Edits to a minibinder against a cyanobacterial PIN domain-containing protein

The target is a PIN domain-containing protein from Cyanophyceae.

Target sequence: MICPTKKLHYWDSCVFLAFLKNEKDKINDCISVLKAAENGQVIIVTSALTFIEVVKLEKGQPKLPKESEEKIRDFFRHEWIYIYDVDRKVGELARELMWQYQALKPKDATHVATAIKARVDVLDTFDDGLLKLSGEIGDPPLIIRKPFFEVQLDLF

Starting binder sequence: NAARRILRDIDNALFVLKYFGGPGSNDELDEKVREPLEQIKDILRSSPFDSKTKRRIKRLLRKAIKIAGKDMPNQAAQLEDIVEEVDAS

The two are predicted to dock like this:
Amino acid sequence: MICPTKKLHYWDSCVFLAFLKNEKDKINDCISVLKAAENGQVIIVTSALTFIEVVKLEKGQPKLPKESEEKIRDFFRHEWIYIYDVDRKVGELARELMWQYQALKPKDATHVATAIKARVDVLDTFDDGLLKLSGEIGDPPLIIRKPFFEVQLDLF
Amino acid sequence: NAARRILRDIDNALFVLKYFGGPGSNDELDEKVREPLEQIKDILRSSPFDSKTKRRIKRLLRKAIKIAGKDMPNQAAQLEDIVEEVDAS
């Protein structure tokens, strides 16, 4: 059977945080991709590094209720979120990217290297530094955009 | 198109509550906030978007905002923005 084409959207940590924090100017775009993932049109791809970066929701925040921590863990267990380990190949590629793009920080290089390894259709991010690299970084060149998926909303 | 935008924003607020309602969220509060929002969806789907309907929607939004209270400040702020959208429409 010819598989319906699912789009692979790589999410870096800032996109996950925008959703989990309910960030006003970003939340609707994040939801558009998540709705597409629920509908089987998208697989969200990320790196295990995301777990290190998604440690708290607000600077100076008091401890989270245990229930909130459990909900965040359960969120990352959905079948439409695929998480790649940071293995030797990713580490070596990330280092090569940092040699070529000296402004690229290790965390960003790891996300980009993981997106390349996973052969994603697009890397979703709010990071202007990464957005500027769209069409330049990676082979084939990686498409890097703010999160978006065209969603049809039924009204009558 | 105002009704369409309002419905989208309500549906997005409900989507957030489905997974994680933001800082301060817990299952009990999330369910209590969800109830009036689901009623707003039903109203928008079944009623013309006139002054009477806008007043009904705003009353339910204010109920949800009161329930969210200080405990879920980002959720309350999101719902207050929707009240402003209704007023501007």

All structures and binding changes described here are computed predictions, and none has been measured.

Trial 1. With F15->D, predicted binding deteriorates sharply relative to the parent, here the starting design. Binder F15, in helix 1, rests against target F19, I31, L34, K35 and E38, a helical surface of hydrophobic groups and long charged side chains. With aspartate, the binder cannot be placed on the target with confidence. A short carboxylate probably covers this surface poorly and is costly to bury, especially near target E38. The edit is dropped.

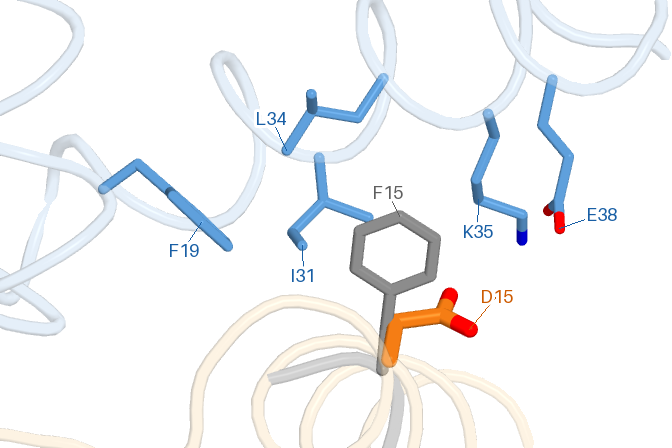
F15->D beside target F19, I31, L34, K35 and E38, with the old side chain in gray, the new one in orange and target residues in blue. Only one of the repeated predictions is pictured each time, with dashes for its possible hydrogen bonds; some don't hold up in repeat predictions, and the text doesn't count them.

Trial 2. D81->E appears inconsequential for predicted binding. Binder D81, in helix 4, forms a salt bridge with K24 in a target loop. The longer glutamate keeps the bridge and lies along the lysine, but it also approaches the negatively charged target D25. Binder R4, L7 and R8 meanwhile lose contact with target L153 and L155. These gains and losses may offset each other, and the parent is retained.

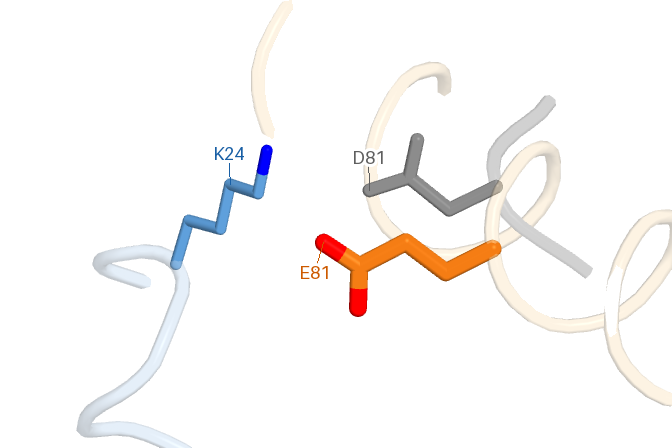
D81->E with target K24.

Trial 3. The K18->E variant is predicted to be a much weaker binder than the parent. Binder K18, in helix 1, forms a salt bridge with target E38, and the variant has no reliably modelled binding arrangement. Reversing the charge presumably turns an attraction into a repulsion, so K18 stays.

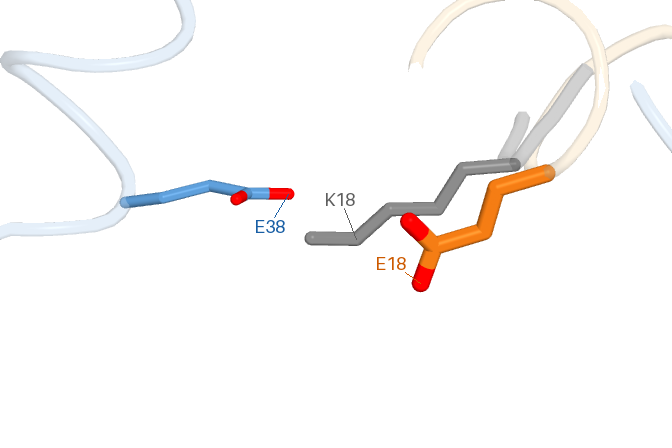
K18->E with target E38.

Trial 4. With D9->V, the binder is expected to hold the target far more loosely. Binder D9, in helix 1, only grazes target N28, yet with valine no dependable complex emerges. So slight a contact does not explain the result. Valine's branched side chain is a poor helix former and might disturb the binder itself, but this is conjecture. The edit is discarded.

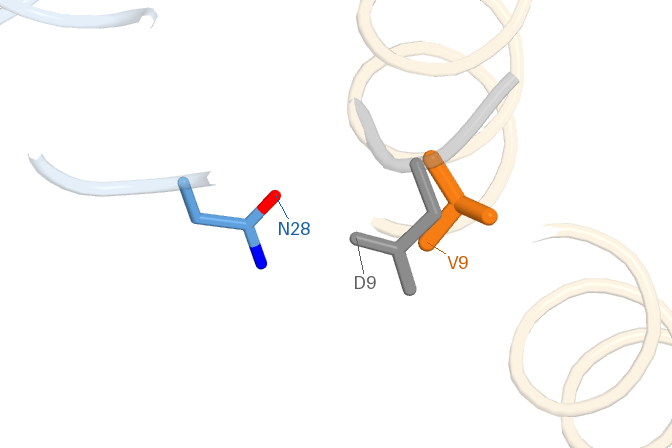
D9->V with target N28.

Trial 5. With Q78->N, predicted binding improves on the parent. Binder Q78, in helix 4, hydrogen-bonds to N22 in a target loop. Asparagine offers the same neutral amide on a side chain one carbon shorter, and it bonds to the backbone of target N22. A less flexible side chain meeting a main-chain partner may make a better-defined link. This variant becomes the parent.

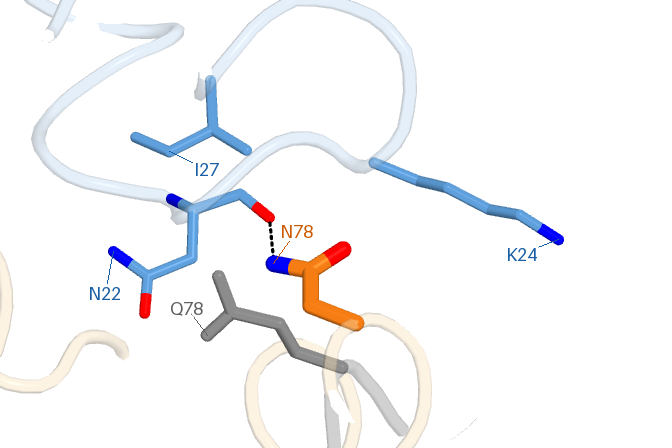
Q78->N with target N22, K24 and I27.

Trial 6. N78->D appears strongly unfavorable to predicted binding. Aspartate still hydrogen-bonds to target N22, but the backbone bond made by binder N78 is gone and the binder shifts. Binder V16, Y19 and F20 lose contact with target I27, W80 and L57, respectively, while F20 picks up target F19. Aspartate resembles asparagine in size but is charged and cannot donate a side-chain hydrogen bond. Together with the glutamine result, this suggests that the site prefers a neutral amide, ideally a short one. N78 is retained.

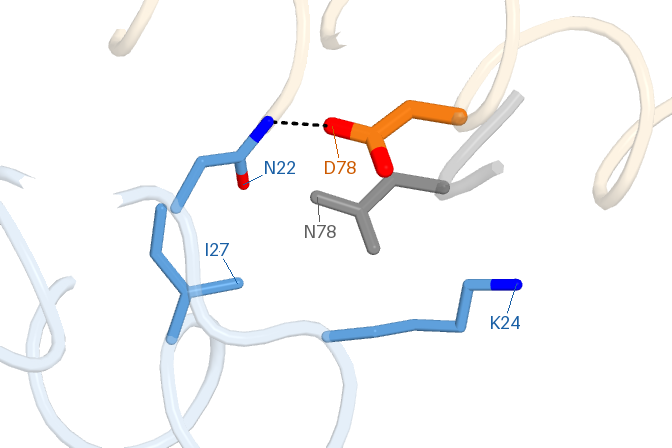
N78->D with target N22, K24 and I27.

Trial 7. Set against the parent, the F15->K variant is a much weaker binder in the prediction. The lysine still lies against target L34, K35 and E38, but it misses target F19 and I31, which the phenyl ring reaches. It forms a salt bridge with target E38, while binder K18 loses its own bridge to that residue. New contacts from binder N74 and D81 to target K21 and K24 do not compensate. The edit appears to sacrifice hydrophobic coverage merely to replace an existing ion pair, and it is dropped.

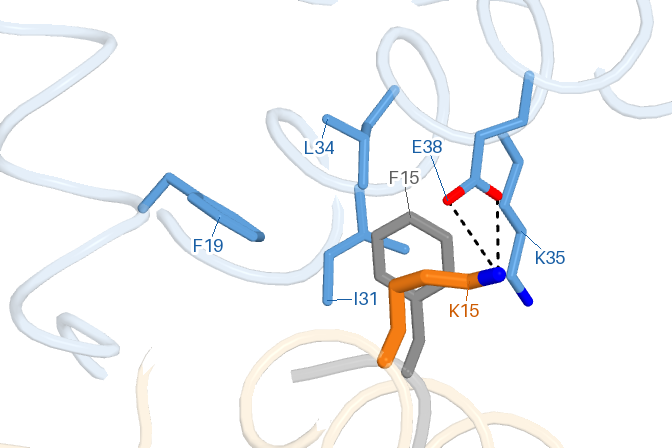
F15->K with target F19, I31, L34, K35 and E38.

Trial 8. With R8->L, the binder is expected to hold the target more tightly. Binder R8, in helix 1, has no consistent target partner in the current parent. Leucine settles against L153 near the target's C-terminus, although binder F15 loses its contact with target E38. A helix-favoring, nonpolar side chain plausibly suits this neighbor better than a charged one. The L153 contact comes and goes in subsequent models, however, so it may be only part of the explanation. R8->L is carried forward alongside Q78->N.

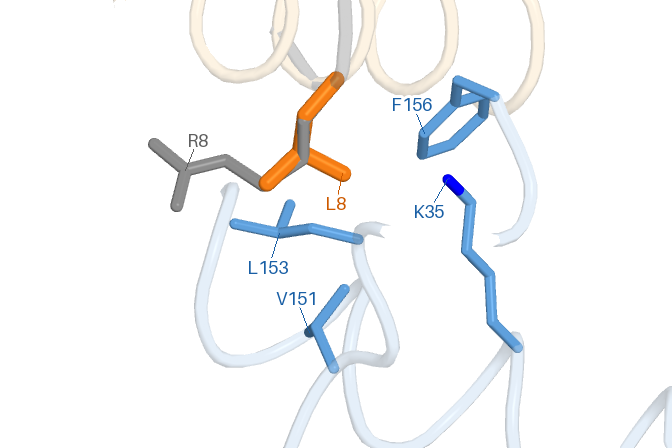
R8->L with target K35, V151, L153 and F156.

Trial 9. With D81->A, computed binding improves relative to the parent. The edit removes the salt bridge between binder D81 and target K24, and alanine makes no lasting target contact in its place. The contacts therefore do not account for the gain. Alanine may stabilize helix 4 or remove a negative charge from the vicinity of target D25. Since glutamate keeps the bridge without benefit in trial 2, this ion pair seems to be worth little. The parent now carries R8->L/Q78->N/D81->A.

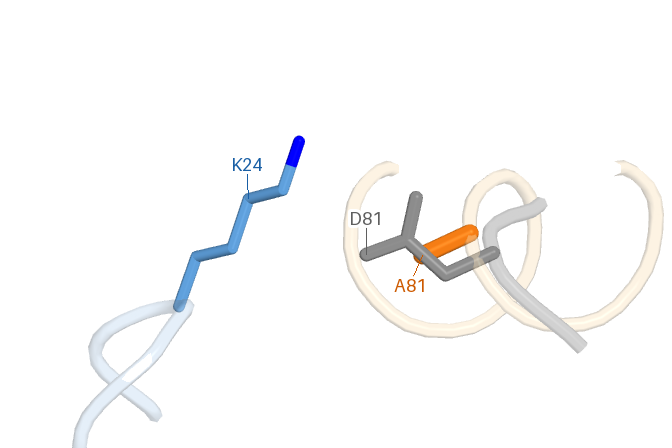
D81->A with target K24.

Trial 10. K18->E, placed in the updated parent, appears strongly unfavorable to predicted binding. This time a complex is modelled, and binder E18 sits near target E38, with neighboring negative charges replacing the salt bridge. That supports the repulsion inferred in trial 3, and the edits accepted since then do not make up for it. K18 is kept.

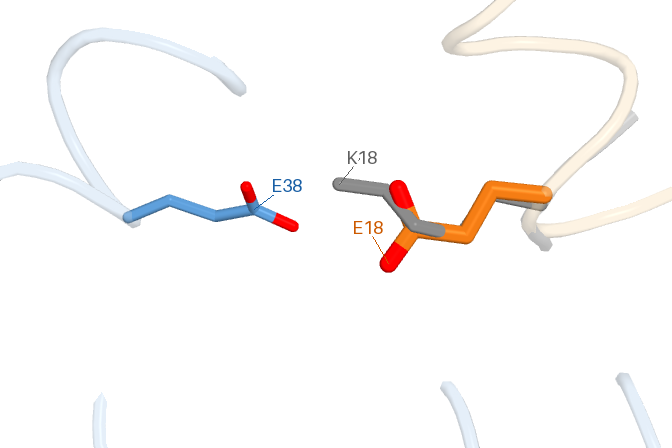
K18->E in the updated parent, with target E38.

Trial 11. The Y19->E variant is modelled as a weaker binder than the parent. Binder Y19, in helix 1, hydrogen-bonds to target E38 and sets its ring against target F75, H78 and W80. Glutamate touches target F19 and hydrogen-bonds to target H78, but it gives up the ring contacts and brings negative charge near E38. The binder shifts, so that its V16 leaves target I27 and I31 and its F20 trades target L57 for F19. New backbone hydrogen bonds from binder F20 and G22 to target K71 may soften the loss. Tyrosine likely fits because it offers both a ring to the aromatic cluster and a donor to the acid, and it stays.

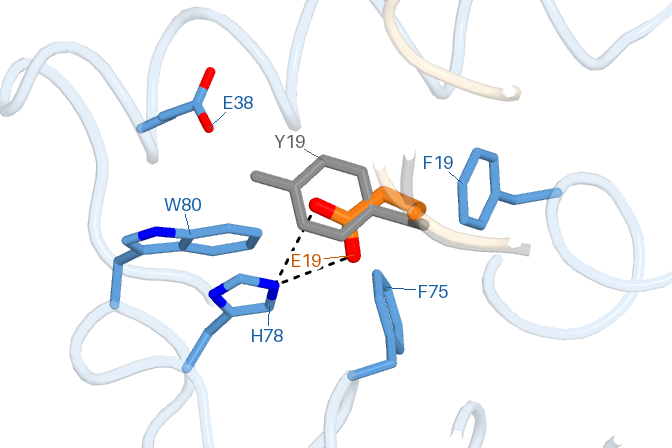
Y19->E with target F19, E38, F75, H78 and W80.

Trial 12. With K18->M, the binder is predicted to hold the target much more loosely. Methionine is long and flexible like lysine but uncharged, and it only brushes target E38. Binder V16 loses target I27 and I31, and binder Y19 loses target W80. Added contacts from binder L8, Y19 and F20 to target L153, H78 and F19, respectively, are not enough. Because a neutral side chain also fares badly, the salt bridge itself appears to matter, beyond the avoidance of repulsion. The parent is unchanged.

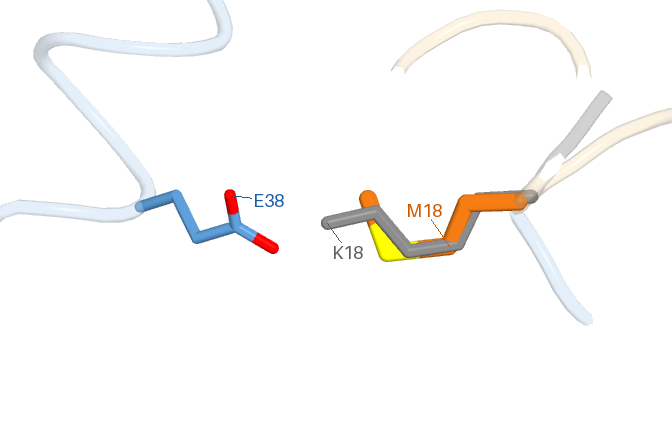
K18->M with target E38.

Trial 13. With F20->V, predicted binding deteriorates greatly. Binder F20, in the loop after helix 1, reaches target L20, L57, S68 and K71. Valine retains only L20, and nearby binder P23 also loses target L57. Binder L8 gains contact with target L153 and binder N78 gains a hydrogen bond to target N22, without rescuing the variant. Valine is hydrophobic but probably too small to span this site, so the edit is dropped.

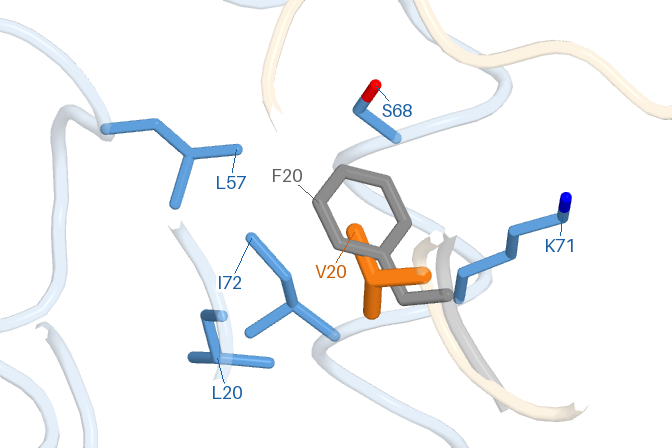
F20->V with target L20, L57, S68, K71 and I72.

Trial 14. F15->I appears highly unfavorable to computed binding. The phenyl ring of binder F15 covers target F19, I31, L34 and K35, whereas isoleucine reaches only I31. Binder V16 trades target I31 for N22, binder P23 leaves target K21, and binder N78 loses its bond to the target N22 backbone. Read with the aspartate and lysine variants, this suggests that position 15 needs the breadth of a ring as well as nonpolar character. F15 remains.

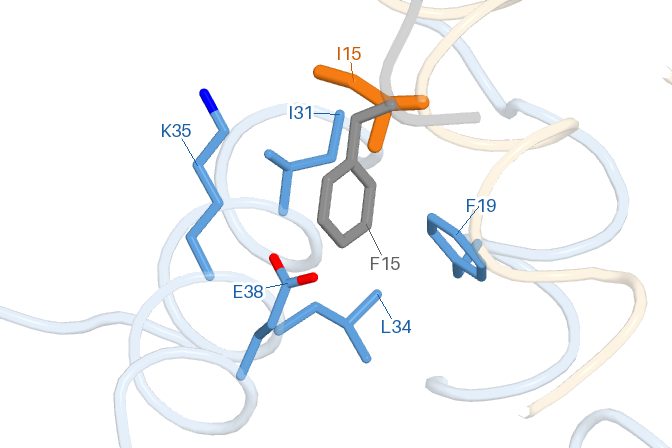
F15->I with target F19, I31, L34, K35 and E38.

Trial 15. The F20->R variant is expected to be a far weaker binder than the parent. The phenylalanine's packing is lost, leaving a hydrogen bond from the binder backbone to target K71. Binder P23 parts from target K21 and L57, and binder D27 loses its backbone bond to target E67, while binder D11 and R45 gain contacts with target L155. Arginine is large, but its charge probably suits neither the target's leucines nor K71. With the valine result, this points to a need for both bulk and hydrophobicity, and F20 is kept.

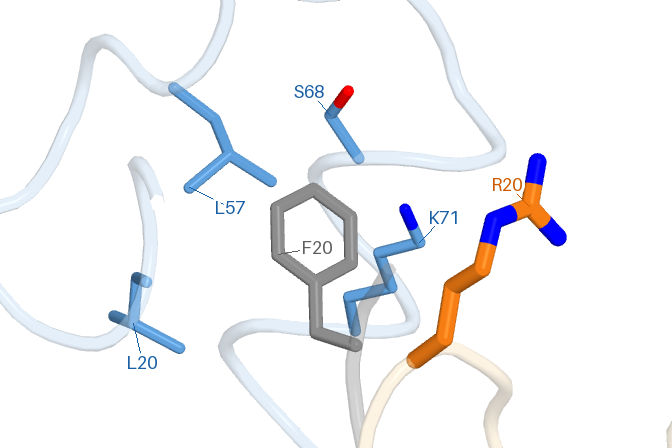
F20->R with target L20, L57, S68 and K71.

Trial 16. With N12->Y, the binder is predicted to hold the target far more loosely. Binder N12, in helix 1, hydrogen-bonds to target N28 and K35 and rests against target I31. The variant binds in a different arrangement, in which the tyrosine lies against target Y82, Y84 and A118 and hydrogen-bonds to the A118 backbone. The ring is probably too bulky for the original site and unable to reproduce the amide's bonds, so the new contacts likely reflect displacement. The edit is discarded.

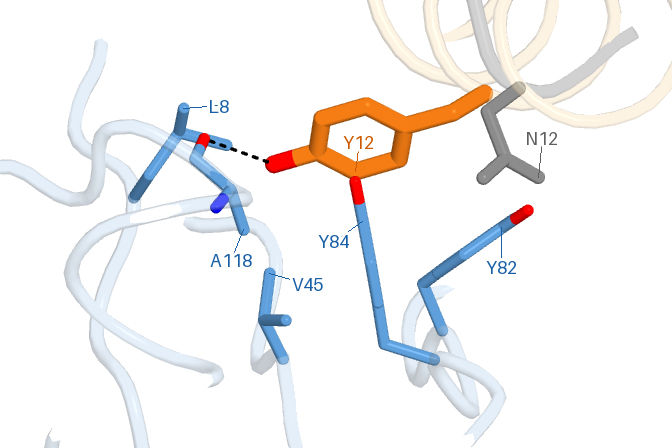
N12->Y with target L8, V45, Y82, Y84 and A118, showing the old binder laid onto the new pose.

Trial 17. With D27->P, computed binding deteriorates sharply. Binder D27, in helix 2, forms a salt bridge with target K71, and its backbone hydrogen-bonds to target E67 despite the nearness of their negative charges. Proline makes no persistent target contact. Binder V16 also loses target I27 and I31, and binder F20 loses target L57. Proline lacks both the charge and a backbone NH, and it may distort the helix, so this trial cannot separate the possible causes. D27 stays.

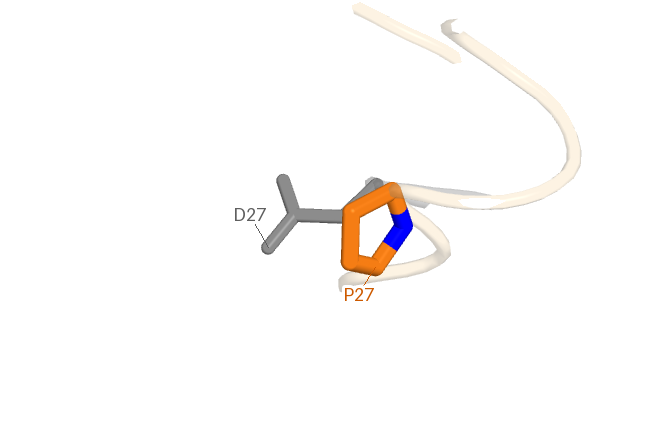
D27->P, showing the old binder laid onto the new pose, with no target residue close enough to be drawn.

The best design overall is the parent established in trial 9, carrying R8->L/Q78->N/D81->A. Its interface is modelled with confidence, and its predicted binding is far better than that of the starting design.

Final binder sequence: NAARRILLDIDNALFVLKYFGGPGSNDELDEKVREPLEQIKDILRSSPFDSKTKRRIKRLLRKAIKIAGKDMPNQAANLEAIVEEVDAS

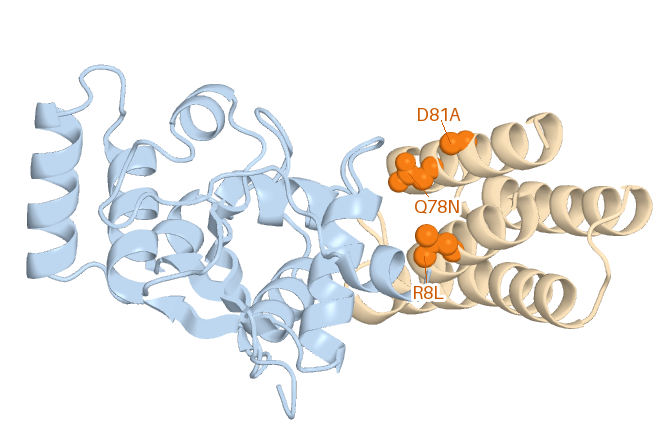
The final complex, with the target in pale blue, the binder in pale orange and the side chains that differ from the start as orange spheres.

For this target, the predictions favor an interface carried by binder helix 1 and the loop after it. They favor a broad nonpolar ring at binder position 15 against target F19, I31, L34 and K35, and another at position 20 against target L20, L57, S68 and K71. Tyrosine at binder position 19 suits target E38, F75, H78 and W80. Around these rings, the preferred binder residues are a compact amide at 12 for target N28 and K35, a positive side chain at 18 for target E38, and aspartate over proline at 27 near target E67 and K71. Toward the edges, the predictions favor binder leucine at 8, asparagine at 78 for the target N22 backbone, and alanine at 81, where the salt bridge to target K24 appears dispensable. They argue against shrinking or charging the phenylalanines, placing acids near target E38 or at binder position 78, removing the charge at binder 18, and introducing a bulky ring at binder 12 or valine at binder 9.